The starting design is a nanobody that sits against a helical stretch of its target, a LysR family transcriptional regulator from Marinilabiliales. All structures and shifts in binding described here are computed predictions, unchecked by experiment.

Target sequence: MTEVELHIHVNKDGKLLVTPERIHLLRLIEETGSLLTASKQVGVSYNKAWKMIDAMNSISSSPVVSKQRGGSGGGGAVVTDFGRLILDEYAVMEKVVSQFTQKFNAEINM

Starting design: QVQLVESGGGVVQAGGSLRLSCAASGSGVEILAMAWYRQAPGNVRRLVAAIIVLDNDPNYEDSVRGRFTISRDNAENTVSLQMNSLKPEDTAIYYCNVLFLKPGSTIFRKSWGQGTQVTVSS

Structure prediction before any mutation:
Amino acid sequence: MTEVELHIHVNKDGKLLVTPERIHLLRLIEETGSLLTASKQVGVSYNKAWKMIDAMNSISSSPVVSKQRGGSGGGGAVVTDFGRLILDEYAVMEKVVSQFTQKFNAEINM
Amino acid sequence: QVQLVESGGGVVQAGGSLRLSCAASGSGVEILAMAWYRQAPGNVRRLVAAIIVLDNDPNYEDSVRGRFTISRDNAENTVSLQMNSLKPEDTAIYYCNVLFLKPGSTIFRKSWGQGTQVTVSS
């Protein structure tokens, strides 16, 4: 079965701000409240997950994820209000891309 | 570029209704999605509703589902937001947003309206 697959990358000032993997990480942080749990579900090391967050925060005009000091269990990560705006805008683009992908896959003869 | 003209904001009592409208103009662009965001005092803008042009597919934030209706007029590139059963927490500046392509481009672009104030009093 031949399928078209589309991926969204968002650049800011020529630097890669958002990828599907980074969005997936952000959503899992929001859902679980835990960077460690989110990193496992994405399939990256804890250190790589922090590097992904640091990259987004350094490129973005405002922090996308903030580091929170937890009582027991050490530091945590929280998606900021600005991070939620990014998730909102990305979700609209995902729906657009999904509809194009469905149309292409319905009509492809390769 | 795309120019956006918003209208329809105002002051209403809780339980009342308002209809927002946003007209998009720009030669040769392909509008992919039209959306309403809102910004409450002290907060960042958040998505309220979006309509995806290809299949005319409306999408809503959970807190407005069943109360708000987004609709689009293809002929005029106009998006409207019918807001019923308004609550004080709906008080915000409402912004129109469009996602579009310029002719010959595969790079998604966006434009924002200037915002229209909606105030819901108790």

Numbering runs sequentially along each chain, not by an antibody scheme. At one end of the site, the binder's framework residues Tyr37, Val44, Arg46 and Leu47 cover the target from Asp81 to Val92. Target Asp88 forms a salt bridge with Arg46 and a backbone hydrogen bond with Leu47. From CDR3, Lys110 pairs with target Glu89, while Leu99 and Phe108 rest on target Met93.

Further along, Leu32 of CDR1 lies against target Val96 and Phe100. CDR2 supplies the hydrophobic Ile52 and Leu54, plus hydrogen bonds from Asp55 and Asp57 to target Gln99 and from Asn59 to target Lys95. Each variant is made from and compared with the working design, the best so far.

## Variant 1

The replacements p.Leu32Tyr, p.Asn59His and p.Leu99Tyr together score below the starting design. Tyr32 keeps leucine's partners and Tyr99 adds target Val92, but His59 loses the hydrogen bond to target Lys95. Binder Phe108 also trades target Met93 and Val97 for Val96. The larger rings may disturb neighbouring packing, though no single replacement can be blamed.

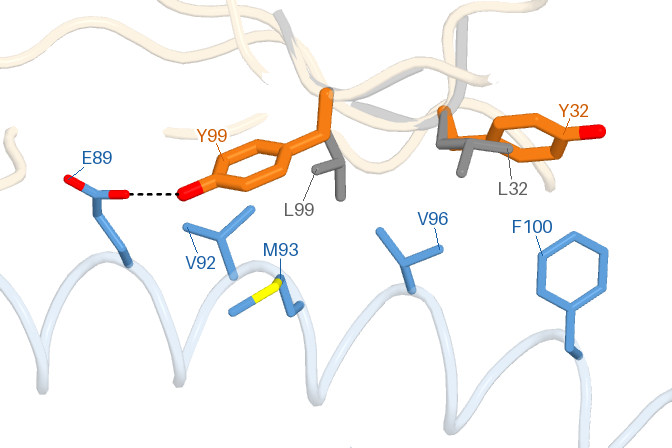
Replacements p.Leu99Tyr and p.Leu32Tyr, with old side chains gray, new ones orange, and target Glu89, Val92, Met93, Val96 and Phe100 blue. Throughout, dashed lines are the polar contacts of just the one model drawn; a bond that most other predictions lack is treated as absent in the text.

## Variant 2

With p.Glu30Asp in CDR1, the variant ranks about level with the working design and is not kept. Neither side chain makes lasting contact with the target, so shortening this acid probably matters little.

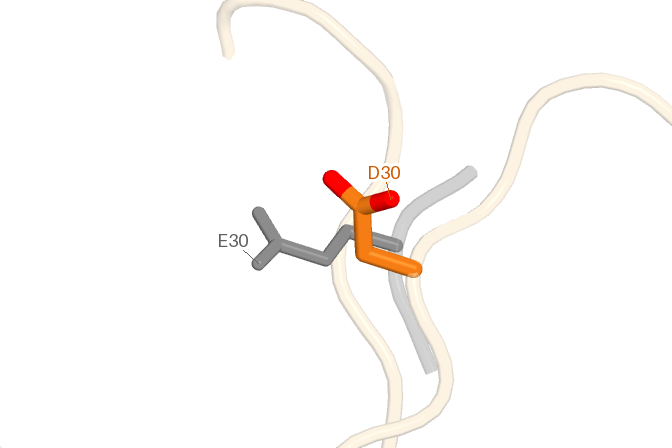
Replacement p.Glu30Asp, with no target residue near enough to draw.

## Variant 3

The CDR3 replacement p.Phe108Glu makes the nanobody far less likely to bind, by the model. Phenylalanine lies against target Met93 and Val97, whereas the glutamate variant has no reliable placement. Burying a carboxylate there would strip away its water without offering a countercharge, a likely reason for the drop.

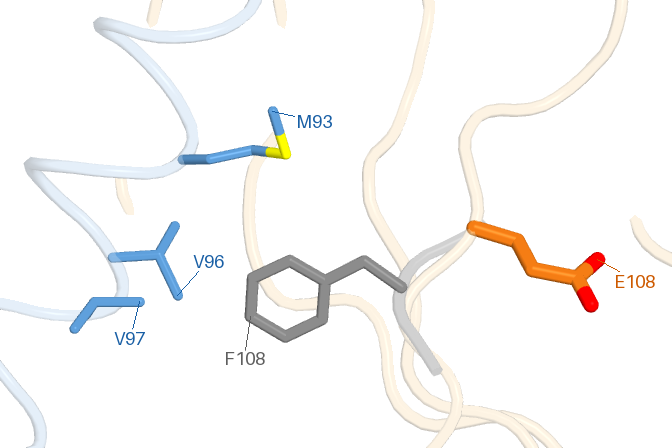
Replacement p.Phe108Glu, laid onto the earlier design's pose, beside target Met93, Val96 and Val97.

## Variant 4

Combining p.Leu32Phe, p.Leu54Phe and p.Lys110Arg gives a variant that ranks far worse. In the working design, both leucines touch target Phe100 and the lysine pairs with target Glu89. Hydrophobicity and charge are preserved, yet no convincing complex emerges. Each new side chain is larger, so crowding is plausible, but its source is unresolved.

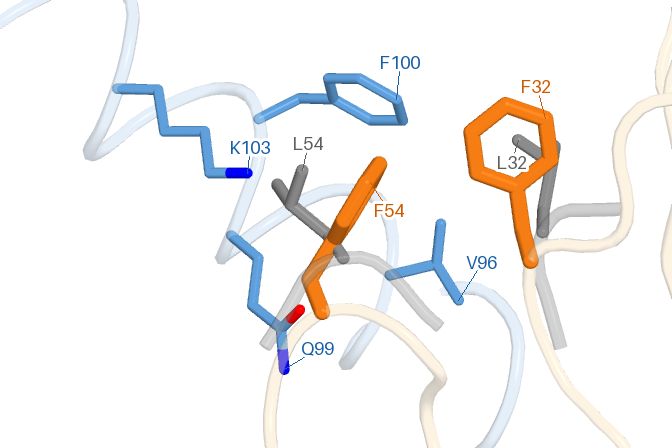
Replacements p.Leu54Phe and p.Leu32Phe with target Val96, Gln99, Phe100 and Lys103.

## Variant 5

A variant carrying p.Ala50Tyr, p.Asn59Tyr and p.Phe108Leu scores about the same as the working design. In CDR2, Ala50 only grazes target Val92, while Tyr50 settles against it and target Lys95. Tyr59 preserves the hydrogen bond to that lysine. Leu108 holds target Met93 but gives up Val97, and binder Leu54 leaves target Phe100. Gains and losses may cancel, and nothing is carried forward.

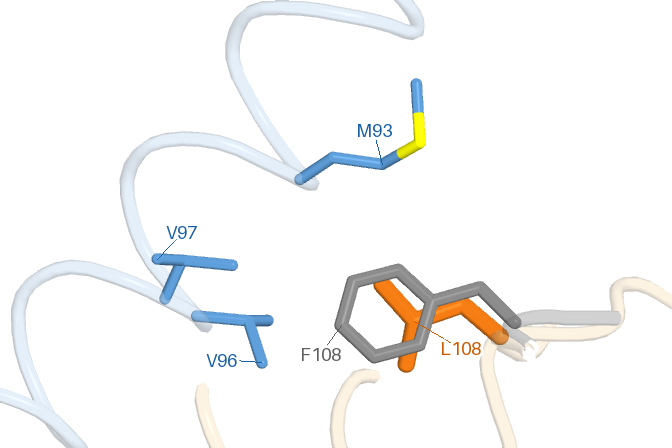
Replacement p.Phe108Leu with target Met93, Val96 and Val97.

## Variant 6

Together, p.Leu32Ser, p.Leu54Phe and p.Asp57Tyr rank worse. The small Ser32 still reaches target Val96 but not Phe100, and Phe54 exchanges target Phe100 for Lys103. Tyr57 drops the hydrogen bond to target Gln99, while binder Phe108 slips off target Met93 and Val97. Poorer coverage of the hydrophobic surface may account for the decline.

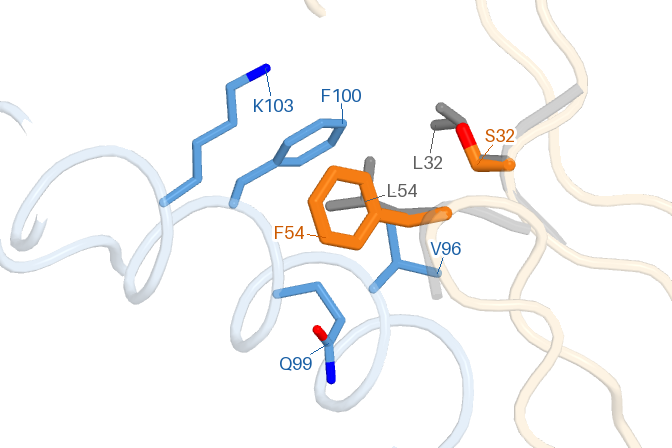
Replacements p.Leu54Phe and p.Leu32Ser with target Val96, Gln99, Phe100 and Lys103.

## Variant 7

The set p.Leu32Ser, p.Asn59Thr and p.Leu99Ser scores far below the working design. The original leucines cover target Met93, Val96 and Phe100, and Asn59 bonds to target Lys95. The variant cannot be placed with confidence. Small polar serines probably offer too little nonpolar surface, although the threonine may contribute.

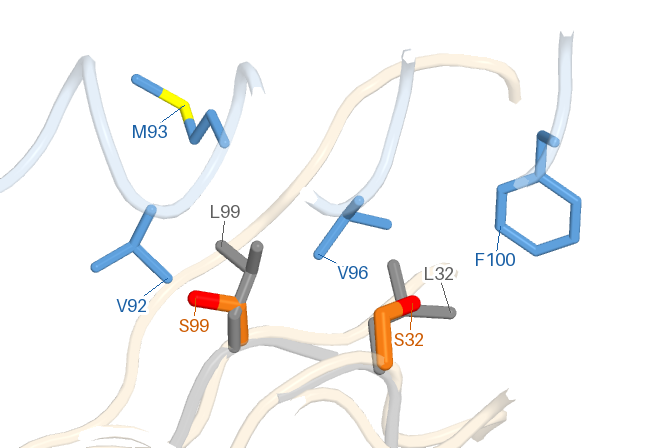
Replacements p.Leu32Ser and p.Leu99Ser with target Val92, Met93, Val96 and Phe100.

## Variant 8

With p.Ala50Met, p.Asn59Gln and p.Phe108Lys, the nanobody is far less likely to bind, by the model. Its position is too uncertain to assign new contacts. Lysine brings a charge to where phenylalanine meets target Met93 and Val97. Alongside variant 3, this suggests that the patch disfavors either charge, though the CDR2 replacements could share responsibility.

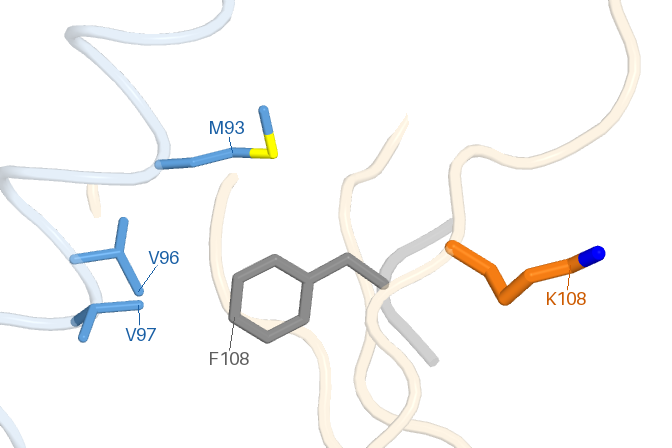
Replacement p.Phe108Lys with target Met93, Val96 and Val97.

## Variant 9

Introducing p.Leu32Lys, p.Ala50Leu and p.Ile52Gly leaves the ranking about unchanged. Lys32 and Gly52 only brush the target, giving up close packing around its Val96, and binder Tyr37 loses target Leu85 and Glu89. In return, Leu50 meets target Val92 and Lys95, binder Val53 and Leu54 gain backbone hydrogen bonds to target Gln99, and binder Asp55 pairs with target Lys95. Glycine may let CDR2 resettle and compensate. The working design stays as it is.

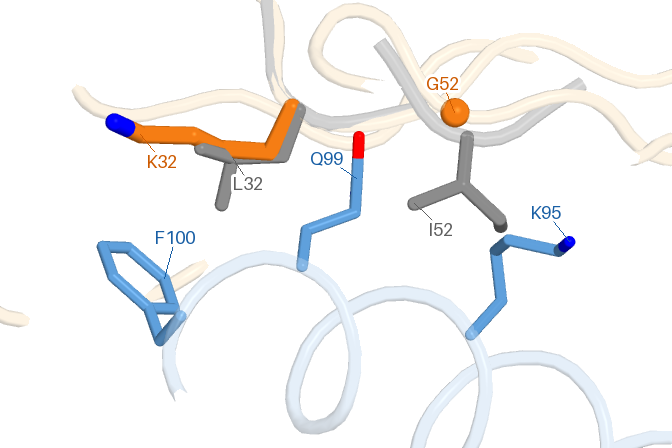
Replacements p.Ile52Gly and p.Leu32Lys, with the old binder laid onto the new pose, beside target Lys95, Gln99 and Phe100.

## Variant 10

The pair p.Asp57Glu and p.Phe108Met scores roughly level with the working design and is not adopted. The longer Glu57 loses the hydrogen bond to target Gln99, and Met108 keeps target Met93 without Val97. As with leucine, a nonaromatic hydrophobic side chain seems acceptable at binder position 108.

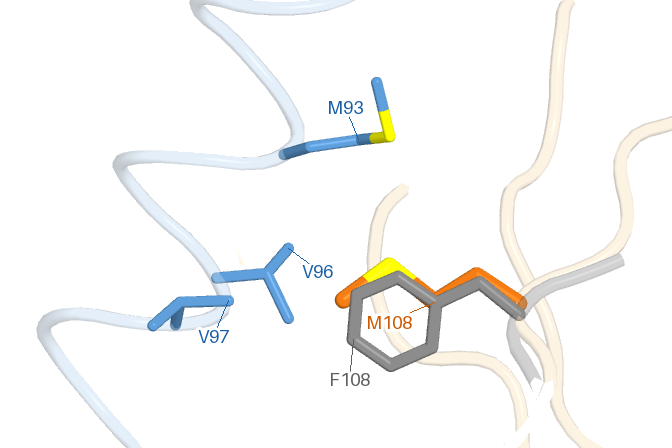
Replacement p.Phe108Met with target Met93, Val96 and Val97.

## Variant 11

In CDR3, p.Lys102Arg makes no clear difference to the ranking and is left behind. Both side chains are positive and neither steadily touches the target, which fits the neutral result.

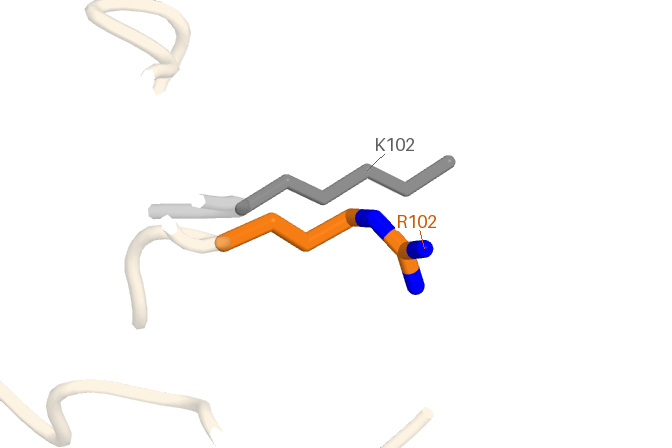
Replacement p.Lys102Arg, with no target residue within drawing range.

## Variant 12

The CDR2 replacements p.Leu54Met and p.Asp55Tyr score above the working design. Met54 retains target Gln99 and Phe100 and also reaches Lys103. Tyr55, like the aspartate, rests on target Gln99 and makes a backbone hydrogen bond to it. The benefit could come from methionine's reach or from exchanging a charge for a broad aromatic ring, and this variant cannot separate them. Both enter the working design.

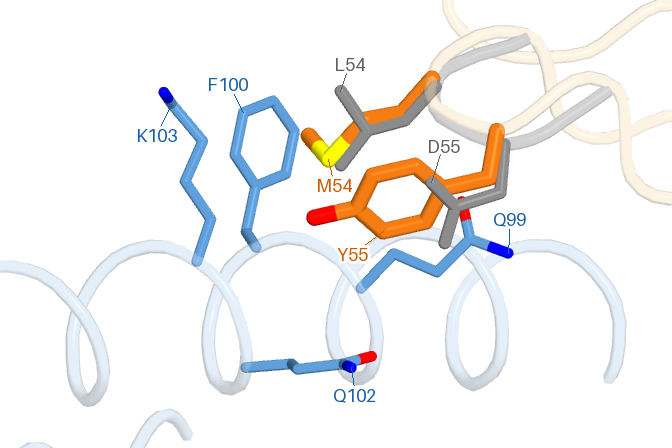
Replacements p.Leu54Met and p.Asp55Tyr with target Gln99, Phe100, Gln102 and Lys103.

## Variant 13

On its own, p.Asp57Glu ranks about the same as the new working design. Here either acid forms a hydrogen bond to target Gln99, so the extra length appears to add nothing. Asp57 stays.

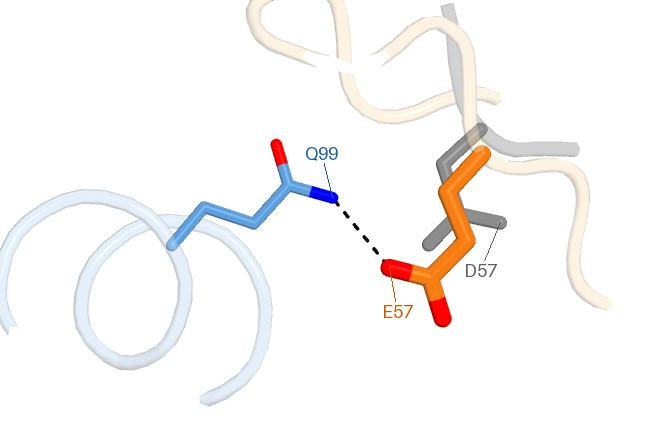
Replacement p.Asp57Glu with target Gln99.

## Variant 14

With p.Leu99Arg in CDR3, the variant scores far below the working design. Leucine lies against target Met93 and, in this working design, Val96. With arginine, no dependable complex is predicted, probably because a long, charged side chain suits that nonpolar surface poorly.

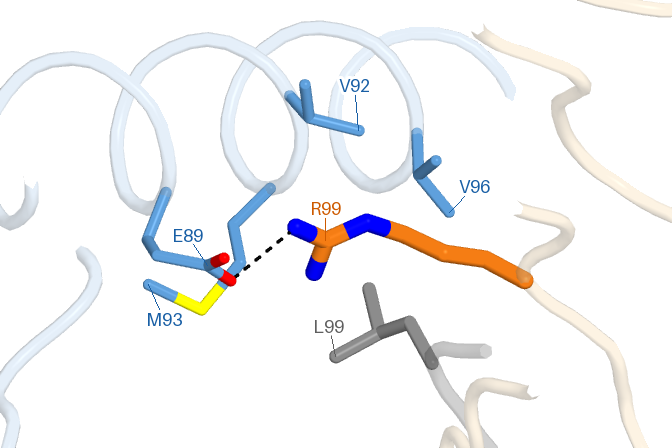
Replacement p.Leu99Arg with target Glu89, Val92, Met93 and Val96.

## Variant 15

Pairing p.Ile52Glu with p.Met54Asn gives a far worse ranking. Glu52 keeps target Gln99 but loses Lys95 and Val96, and Asn54 holds none of methionine's contacts. The hydrogen bonds from binder Tyr55 and Asn59 also disappear. Binder Asp57 gains a salt bridge to target Lys95, which apparently cannot make up for CDR2's lost packing and bonds.

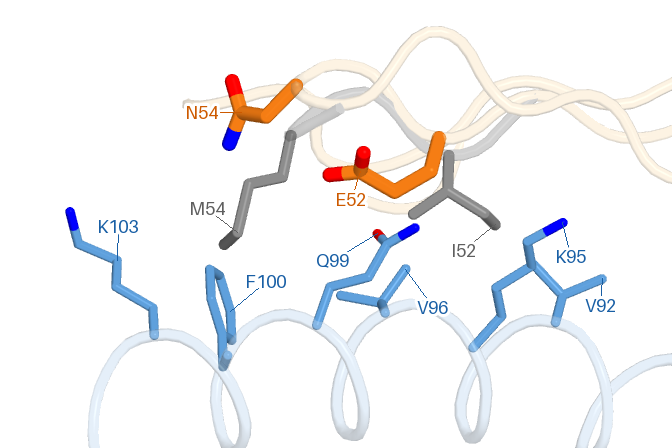
Replacements p.Ile52Glu and p.Met54Asn with target Lys95, Val96, Gln99, Phe100 and Lys103.

## Variant 16

On its own, p.Phe108Met makes the nanobody more likely to bind, by the model. Phenylalanine here touches target Met93, Val96 and Val97, while methionine keeps only Met93, and binder Ala50 now rests on target Val92. A flexible side chain may ease the fit, but the contacts do not clearly explain the gain. Variant 10 combines this replacement with p.Asp57Glu in an earlier background, so context seems to matter. Met108 is carried forward.

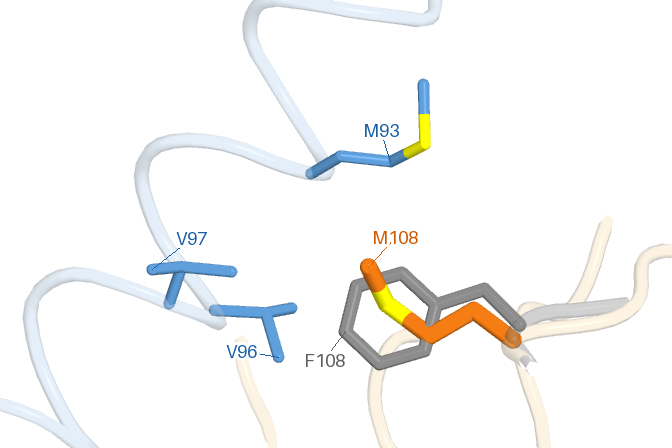
Replacement p.Phe108Met beside target Met93, Val96 and Val97.

## Variant 17

The combination p.Ala33Trp, p.Ile52Tyr and p.Leu99Phe ranks far worse. In the working design, Ala33 of CDR1 skims target Val92 and Val96, Ile52 meets target Lys95, Val96 and Gln99, and Leu99 meets target Met93. The variant finds no reliable seat. Together, the aromatic rings may overfill the centre of the interface.

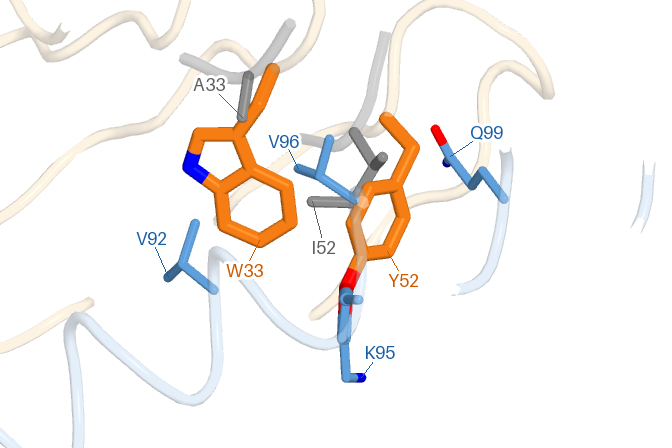
Replacements p.Ile52Tyr and p.Ala33Trp with target Val92, Lys95, Val96 and Gln99.

## Variant 18

The replacement p.Leu99Lys scores far below the working design. Lysine keeps leucine's contact with target Met93, adds Val92 and even forms a salt bridge with target Glu89, while binder Ala50 loses its packing. As with arginine, the likely cost is a charge amid nonpolar residues, which the new ion pair does not seem to repay.

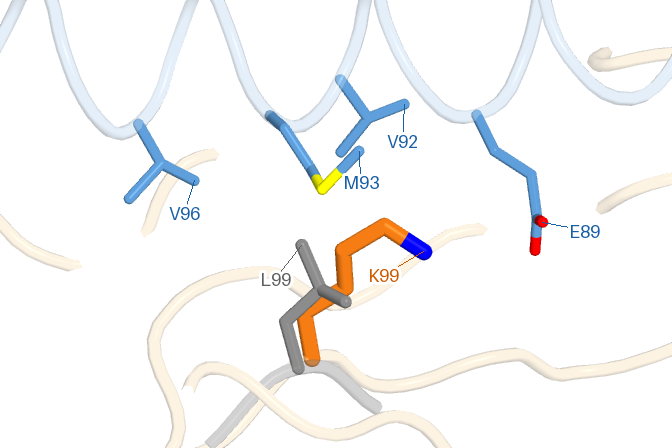
Replacement p.Leu99Lys with target Glu89, Val92, Met93 and Val96.

## Variant 19

With p.Gly28Asn, p.Met54Leu and p.Pro58Leu, the variant ranks better and becomes the working design. The restored Leu54 touches target Gln99, Phe100 and Lys103, just as methionine does. Positions 28 in CDR1 and 58 in CDR2 have no persistent target contact before or after, and binder Asp57 and Ala50 lose their hydrogen bond and packing, respectively. These contacts do not explain the improvement, though replacing glycine and proline could alter loop shape.

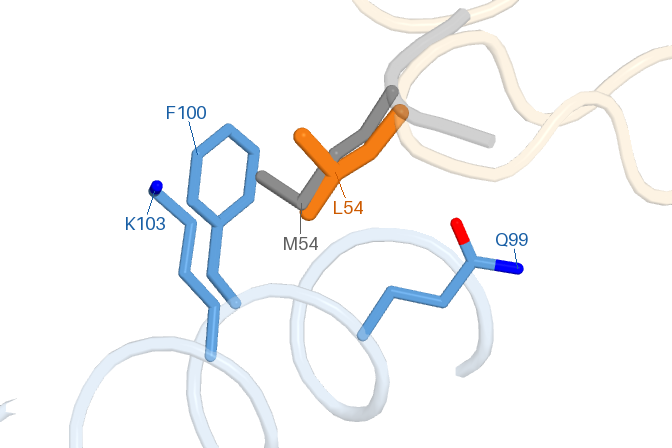
Replacement p.Met54Leu with target Gln99, Phe100 and Lys103.

## The resulting design

Variant 19 is the best overall, ranking far better than the start with a confidently predicted interface. Its net replacements are p.Gly28Asn, p.Asp55Tyr, p.Pro58Leu and p.Phe108Met.

Final design: QVQLVESGGGVVQAGGSLRLSCAASGSNVEILAMAWYRQAPGNVRRLVAAIIVLYNDLNYEDSVRGRFTISRDNAENTVSLQMNSLKPEDTAIYYCNVLFLKPGSTIMRKSWGQGTQVTVSS

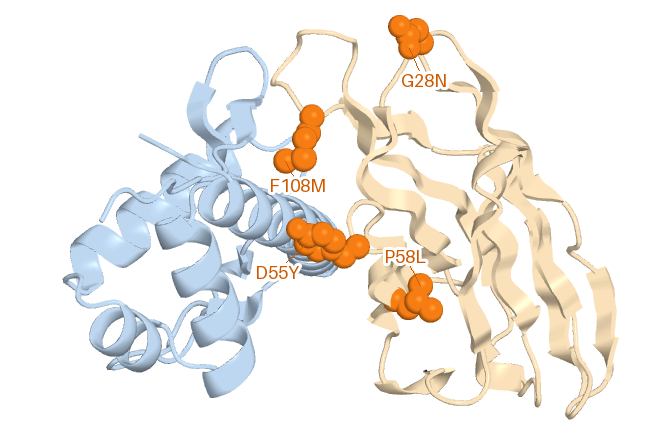
The whole final complex, with the target pale blue, the binder pale orange and side chains that differ from the start as orange spheres.

The predictions favor medium-sized hydrophobic side chains along the target's nonpolar face: binder Leu99 and Met108 on target Met93, Leu32 and Ile52 around target Val96, and leucine or methionine at position 54 beside target Phe100 and Lys103. Polar partners border this core. Binder Tyr55 makes a backbone hydrogen bond to target Gln99, Asn59 bonds to target Lys95, and the positive Arg46 and Lys110 pair with target Asp88 and Glu89. The binder's Tyr37, Val44 and Leu47 complete the interface, although no variant tests the framework.

The clearest thing to avoid is charge at binder position 99 or 108, even where a salt bridge can form. The predictions also disfavor making positions 52 and 54 polar together, and combinations that shrink Leu32 to serine or put several aromatic rings into the core. Conservative replacements at positions 30, 57 and 102 change little, and added contacts alone are no assurance of stronger predicted binding.